The target is Toluene-4-monooxygenase system protein D, from bacteria.

Target sequence: MTLHAKYSGQNDPNEALHNNNVGPVVRAGDVAHAVVEAAEIDNPDKEIIVDDKLAYVRVMAEDELILKRETLEECLGRPFRMQDLEVNLSSFAGQIEMDSDRVRFYFKHHI

Starting nanobody, numbered sequentially along the chain: QVQLQESGGGLVQAGGSLRLSCAASGNIYRLRVMGWYRQAPGKEREFVAAISRTGYTKYADSVKGRFTISRDNAKNTVYLQMNSLKPEDTAVYYCASPSRRYWGQGTQVTVSS

The predicted pose of the binder on its target:
Amino acid sequence: MTLHAKYSGQNDPNEALHNNNVGPVVRAGDVAHAVVEAAEIDNPDKEIIVDDKLAYVRVMAEDELILKRETLEECLGRPFRMQDLEVNLSSFAGQIEMDSDRVRFYFKHHI
Amino acid sequence: QVQLQESGGGLVQAGGSLRLSCAASGNIYRLRVMGWYRQAPGKEREFVAAISRTGYTKYADSVKGRFTISRDNAKNTVYLQMNSLKPEDTAVYYCASPSRRYWGQGTQVTVSS
Repeated sequence: MTLHAKYSGQNDPNEALHNNNVGPVVRAGDVAHAVVEAAEIDNPDKEIIVDDKLAYVRVMAEDELILKRETLEECLGRPFRMQDLEVNLSSFAGQIEMDSDRVRFYFKHHI
Repeated sequence: QVQLQESGGGLVQAGGSLRLSCAASGNIYRLRVMGWYRQAPGKEREFVAAISRTGYTKYADSVKGRFTISRDNAKNTVYLQMNSLKPEDTAVYYCASPSRRYWGQGTQVTVSS
């Protein structure tokens, strides 16, 4: 019987499927670019993971990712409302809290 | 692969000024936000300033009004103008790429009283 993942610190081959990455998937274009920039500016203590596809850009951080309207507006270079993000938001990972000033993506820990 | 090279550090008296530079090279098309971080002896690395591709800036509260980050996209270079320097600004200053995936080697800034 051959064991596939019995060494090298890989005790559970499914362990990589359980991560706390959260954040949006945004339609490619200038809003997506502003989202990438705002993610880095508004979350300076986080590693920001960007997966850029032809039609969409996935932007993630571990546990929490905050995007502020002011930052998105400045990175975009034109007036921006959080509703403009909603129009471009294809999906997201984690939970979402949004108001007129910011959006927060977060991982909901089980109690 | 991206390479970041800091320069411009040195010894300066309190109240003085220094200008740091960070030249980026390699596969740099995704370097949209650039930033400066610093680490003082015995302390954790802390955020100093960041600048977007379009010139939007953010500063740590401790340096607002004294430090100015700027960039020259044609040269792929980011600058940190440090004025009114204080002894507590003494640290190794690091340039960092988006996602903090790439770091320079650091440049020492020492502010004597």

All structures and binding effects described here are computed predictions, not experimental measurements.

## Variant 1

Once Y56F+P98G+S99N is made, the predicted interaction is greatly strengthened, and this variant becomes the incumbent. In CDR2, F56 keeps the tyrosine's packing against target I41, T71 and E74. In CDR3, G98 only grazes target E40, where proline packed. N99 still rests on target I48 but lacks serine's hydrogen bonds, while binder R101 gains contact with target E47. These contacts do not explain the gain; glycine may let the loop settle better, but no substitution is isolated.

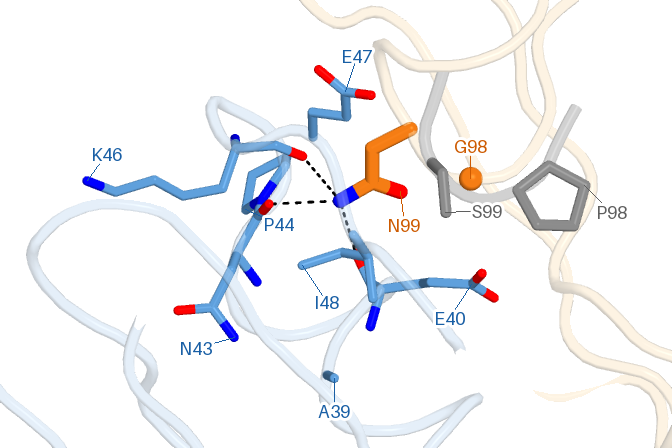
S99N and P98G near target E40, E47 and I48, with old side chains gray, new ones orange and target residues blue. The close-ups each come from a single predicted structure, whose polar contacts are dashed; only those that persist from model to model count as bonds in the text.

## Variant 2

T54N brings a predicted gain in affinity and is carried forward. Threonine at this CDR2 position only brushes target E74 and C75, whereas asparagine hydrogen-bonds to the backbone of both, probably because its amide reaches farther. Binder R32 also gains a salt bridge to target D52, although binder K58 loses a hydrogen bond to the target I41 backbone.

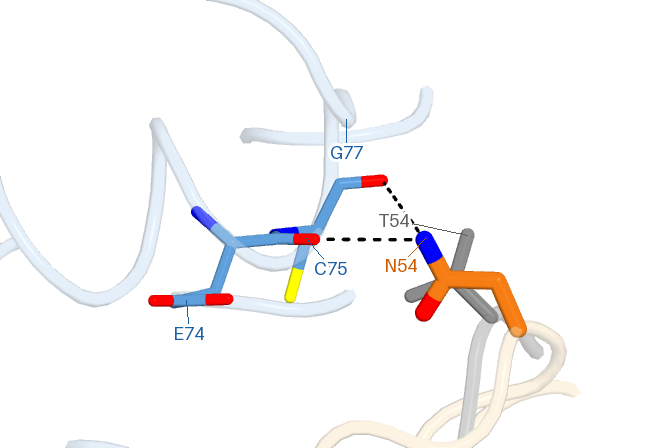
T54N beside target E74, C75 and G77.

## Variant 3

When R32L+V33F+G98V+R100N is modeled, the complex is severely destabilized, with no reliable binding geometry. In the incumbent, CDR1 residues R32 and V33 lie against the target helix bearing E37, and R100 hydrogen-bonds to the backbone of target E40, N43, P44 and K46. Crowding or lost reach could be responsible, but the substitutions cannot be separated.

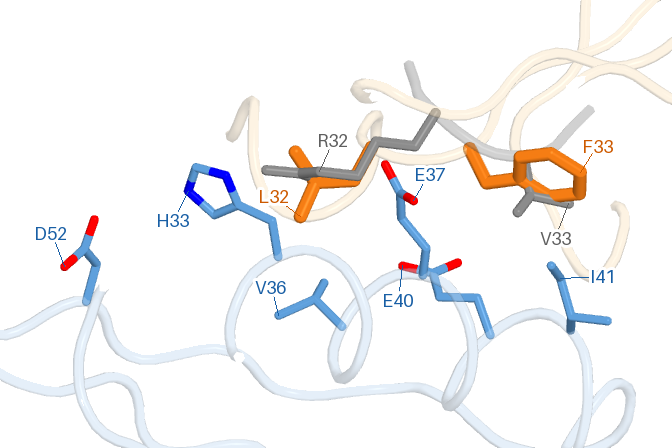
R32L and V33F among target H33, V36, E37, E40, I41 and D52.

## Variant 4

According to the model, V33Y+R53K+F56Y+G98Y likely diminishes binding sharply. No dependable pose emerges, so the new contacts are unknown. As in variant 3, positions 33 and 98 both grow, suggesting limited room around target E40.

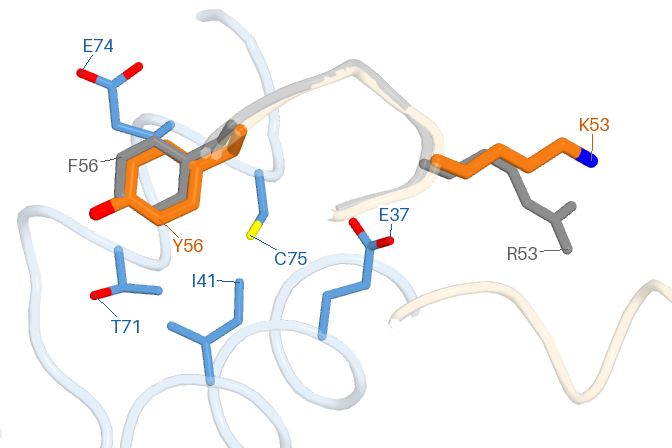
F56Y and R53K overlaid on the earlier design's pose, near target E37, I41, T71 and E74.

## Variant 5

Consider I28T+R53T+T57A+R100K, which improves predicted binding and becomes the incumbent. Positions 28 and 57 make no persistent target contact before or after. T53 retains arginine's backbone hydrogen bond to target E37 and adds packing and a side-chain hydrogen bond, its short hydroxyl-bearing group meeting the carboxylate. K100 keeps the bonds to the target E40 and N43 backbone and packs on target P44, but drops those to P44 and K46. The gain belongs to the set as a whole.

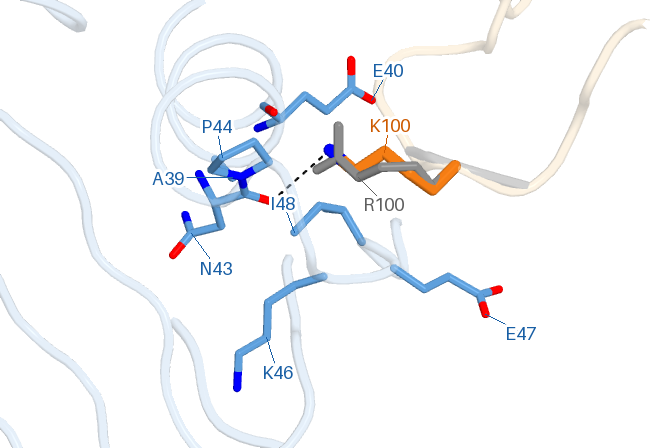
R100K beside target E40, N43, P44 and K46.

## Variant 6

Once S52A is made, the predicted interaction is essentially preserved, and the incumbent stays. Both side chains make only glancing contact with target E37, I41 and C75, so the hydroxyl appears dispensable. Binder F56 loses its packing on target T71 at no evident cost.

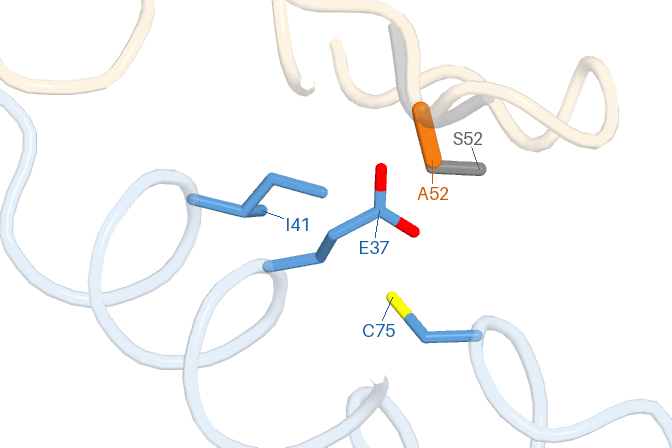
S52A near target E37, I41 and C75.

## Variant 7

S52Y+N54H+K100S is flagged for a large predicted loss of affinity and is dropped. The model cannot place it confidently. Tyrosine may overfill the space at 52, while the other substitutions replace two side chains that hydrogen-bond to the target backbone.

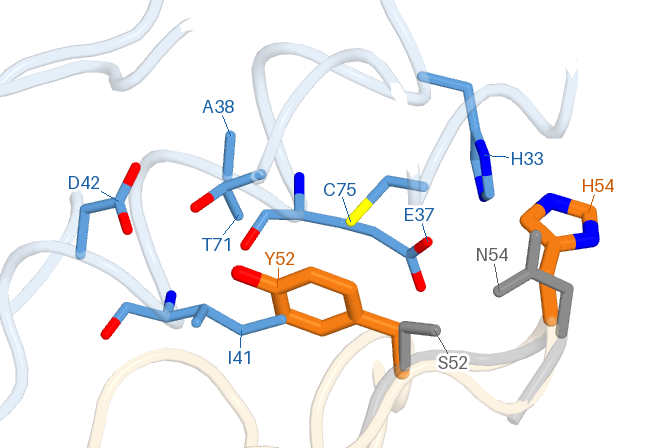
N54H and S52Y overlaid on the earlier design's pose, near target E37, I41, T71 and C75.

## Variant 8

When R30L+V33G+G98L+K100P is modeled, the complex is strongly destabilized. Position 30 stays out of steady contact. G33 gives up valine's packing on target E37, E40 and I41 and its backbone bond to E40. P100, which has no hydrogen-bond donor, disengages, and binder R32 and Y37 lose packing too. New contacts from L98 and N99 to target E40 apparently cannot compensate.

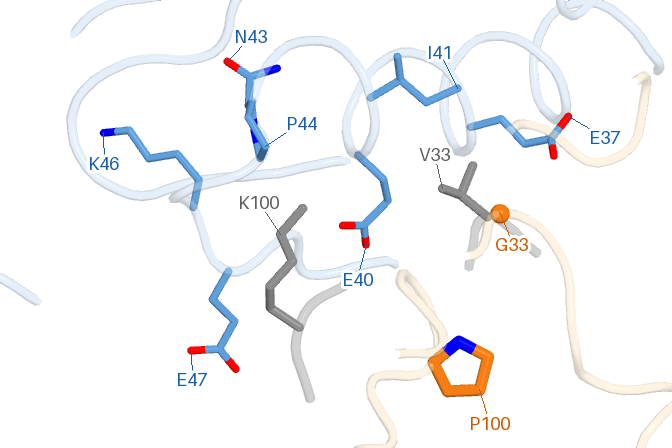
V33G and K100P near target E37, E40, I41, N43 and P44.

## Variant 9

The model suggests that R32P has little effect on binding, so it is not adopted. Proline keeps the packing on target E37 but loses the V36 contact and the salt bridge to target D52. That ion pair therefore seems to contribute little overall, perhaps because water competes for both charges.

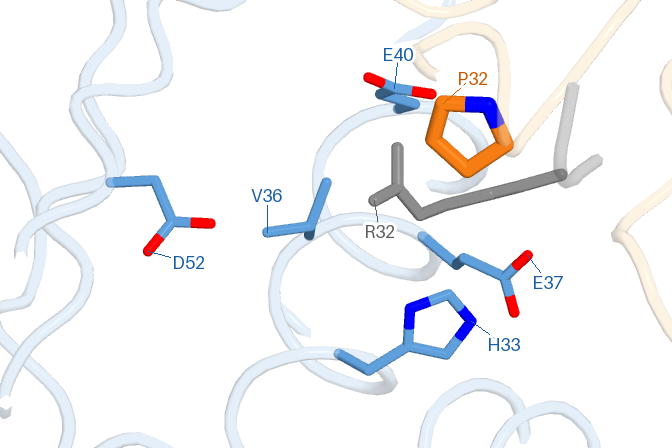
R32P beside target V36, E37 and D52.

## Variant 10

Consider R30N+F56Y+K58M, which leaves predicted binding about level with the incumbent. Position 30 still has no lasting contact, and Y56 packs as phenylalanine does. M58 keeps lysine's packing on target I41 while removing a positive charge near target K68. Relieving that repulsion brings no visible benefit in this combination.

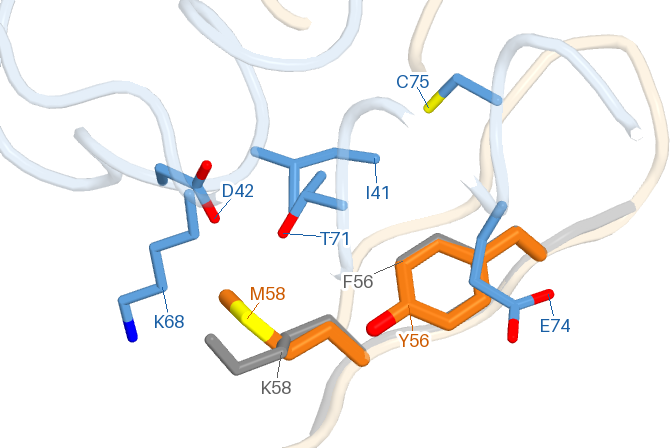
F56Y and K58M near target I41, K68, T71 and E74.

## Variant 11

With S52A+T53R+F56Y+N99S, the modeled interaction is again preserved, and the incumbent stands. A52 barely meets the target, and Y56 holds target I41 and E74 but not T71. R53 and S99 lose side-chain contacts yet keep their backbone hydrogen bonds to target E37 and I48, respectively. Those bonds may matter more than the side chains, which cautions against crediting T53 or N99 for the earlier gains.

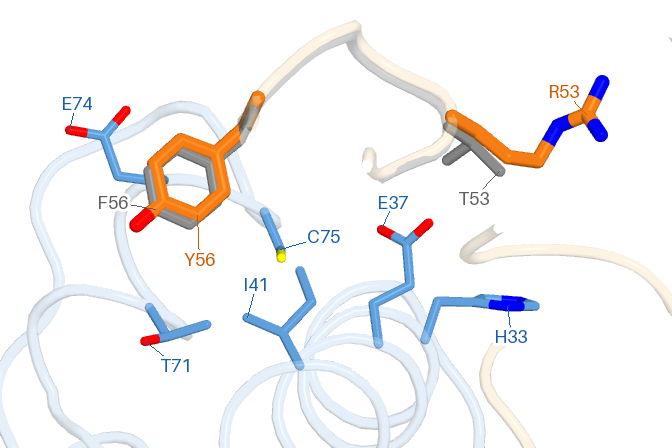
F56Y and T53R near target E37, I41, T71 and E74.

## Variant 12

G98R carries a predicted loss of affinity and is set aside. Where glycine hardly touches the target, arginine hydrogen-bonds to the backbone of target E40 and N43 and packs on E40 and P44. Binder R32 and K58 also gain salt bridges to target E40 and D42. However, binder V33 and N99 lose their backbone bonds to target E40 and I48, and R32 slips off target E37. The side chain seems to buy new contacts by disturbing the close backbone fit.

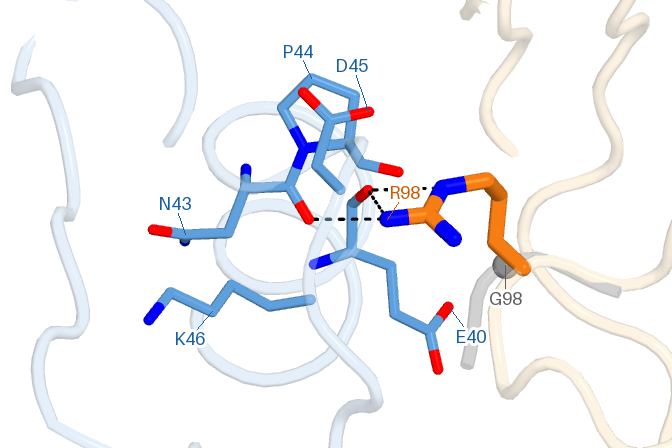
G98R beside target E40, N43 and P44.

## Variant 13

When R32G+S52L+N54D+G98W is modeled, the complex is heavily destabilized and has no credible pose. Positions 52 and 98 gain bulk, and position 32 loses its side chain. Aspartate at 54 cannot ordinarily donate hydrogen bonds to the target E74 and C75 backbone as asparagine can. Any of these could contribute.

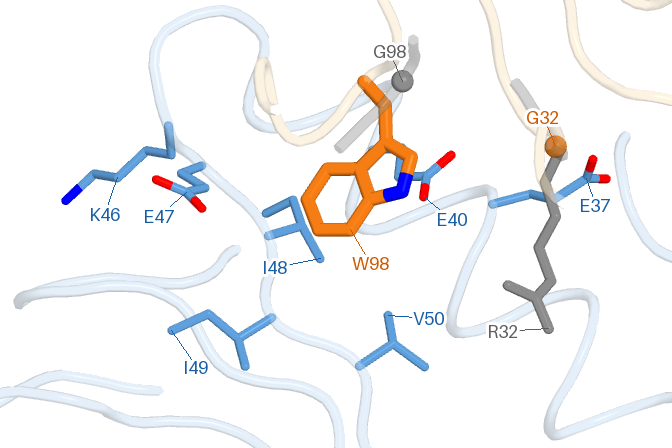
G98W and R32G overlaid on the earlier design's pose, near target E37, E40 and I48.

## Variant 14

By the model's account, N99D likely leaves binding unchanged, and asparagine is retained. Aspartate has a similar shape and keeps both the packing and the backbone bond with target I48. Its charge sits near target E40, a repulsion perhaps offset as binder R32 pairs with E40 and binder K100 bonds to the target K46 backbone.

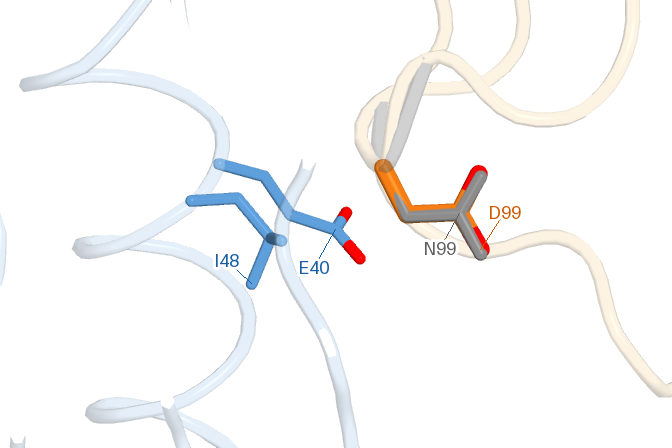
N99D beside target E40 and I48.

## Variant 15

Consider R30E+T53R+F56Y+G98N, which greatly worsens predicted binding. R53 and Y56 keep most contacts and are tolerated in variant 11, pointing toward the other substitutions. E30 makes no steady contact, though it adds negative charge to a binder facing an acidic surface. N98 only skims target E40, while binder N99 loses its backbone bond to target I48, as with G98R. Binder Y37 stops packing on target P44, and R32 trades target E37 for E40.

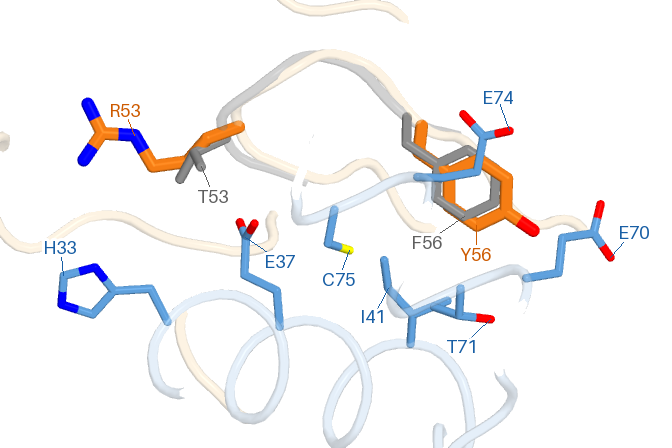
F56Y and T53R near target H33, E37, I41, T71 and E74.

## Variant 16

Once A50P+F56I+N99Q is made, the predicted interaction is weakened, so the incumbent remains. P50 packs more closely on target I41, and binder K58 gains a salt bridge to target E74. But I56 reaches only E74, N54 loses both bonds to the target backbone, and Q99 keeps its backbone bond to target I48 without the packing. An aromatic ring at 56 may help seat CDR2, although the proline could also distort it.

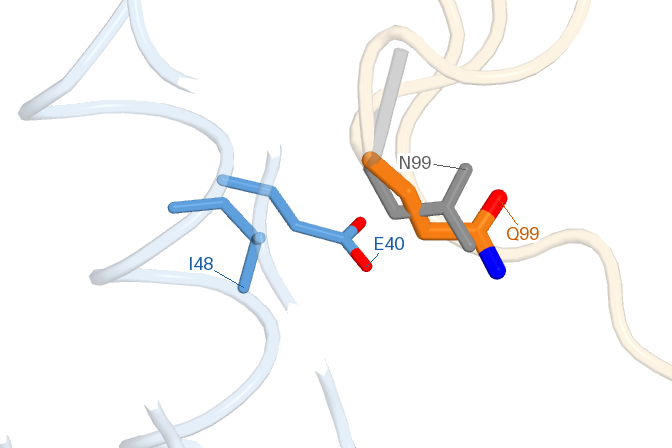
N99Q beside target E40 and I48.

## Variant 17

K58W+N99D+K100G is flagged for a steep predicted drop in affinity and yields no trustworthy pose. Since N99D alone is neutral, the likelier causes are tryptophan's bulk beside target I41 and the removal of the lysine that bonds to the target E40 and N43 backbone.

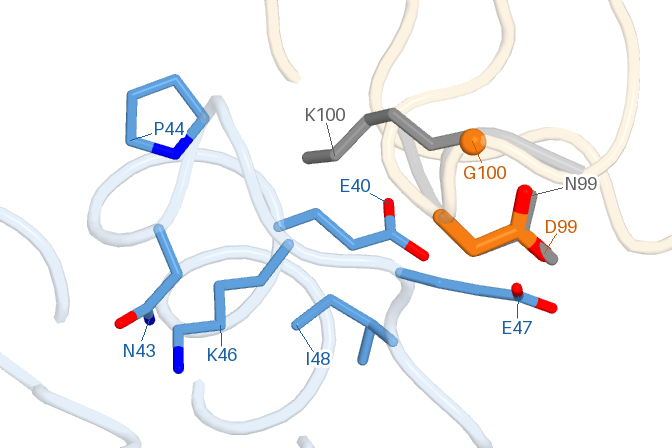
N99D and K100G overlaid on the earlier design's pose, near target E40, N43, P44 and I48.

## What the target asks of a binder

The best design is variant 5, which combines I28T+R53T+T54N+Y56F+T57A+P98G+S99N+R100K. It is predicted to bind far better than the starting nanobody, with a confidently modeled interface.

Final sequence: QVQLQESGGGLVQAGGSLRLSCAASGNTYRLRVMGWYRQAPGKEREFVAAISTNGFAKYADSVKGRFTISRDNAKNTVYLQMNSLKPEDTAVYYCASGNKRYWGQGTQVTVSS

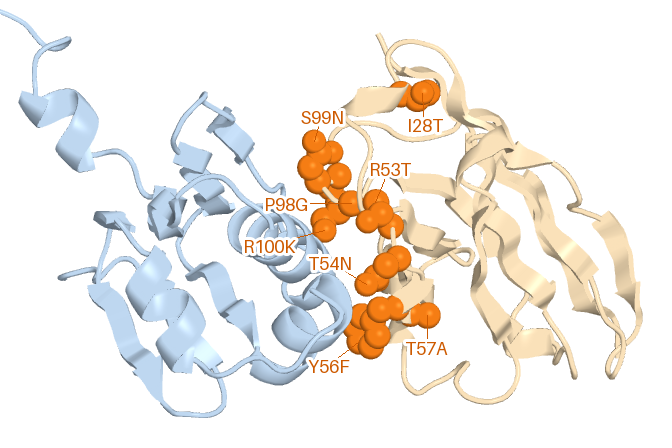
The final complex, with the target pale blue, the binder pale orange and side chains that differ from the start as orange spheres.

The predictions favor a close fit to the target's E37–I41 helical face, the following loop and the helix ending near C75. On the binder, this means a compact hydrophobic residue such as valine at 33, asparagine at 54, and phenylalanine or tyrosine at 56. CDR3 does best with glycine at 98 and a long donor, lysine or arginine, at 100. Framework Y37 and F47, never varied, pack on target P44.

Binder positions 32, 53, 58 and 99 tolerate some change, and the backbone hydrogen bonds at 53 and 99 persist across different side chains. The predictions discourage a side chain at 98 and, less conclusively, bulk at 33, 52 or 58 and shortening at 33 or 100. Although this target surface is acidic, preserving backbone hydrogen bonds and snug packing appears more valuable than adding salt bridges.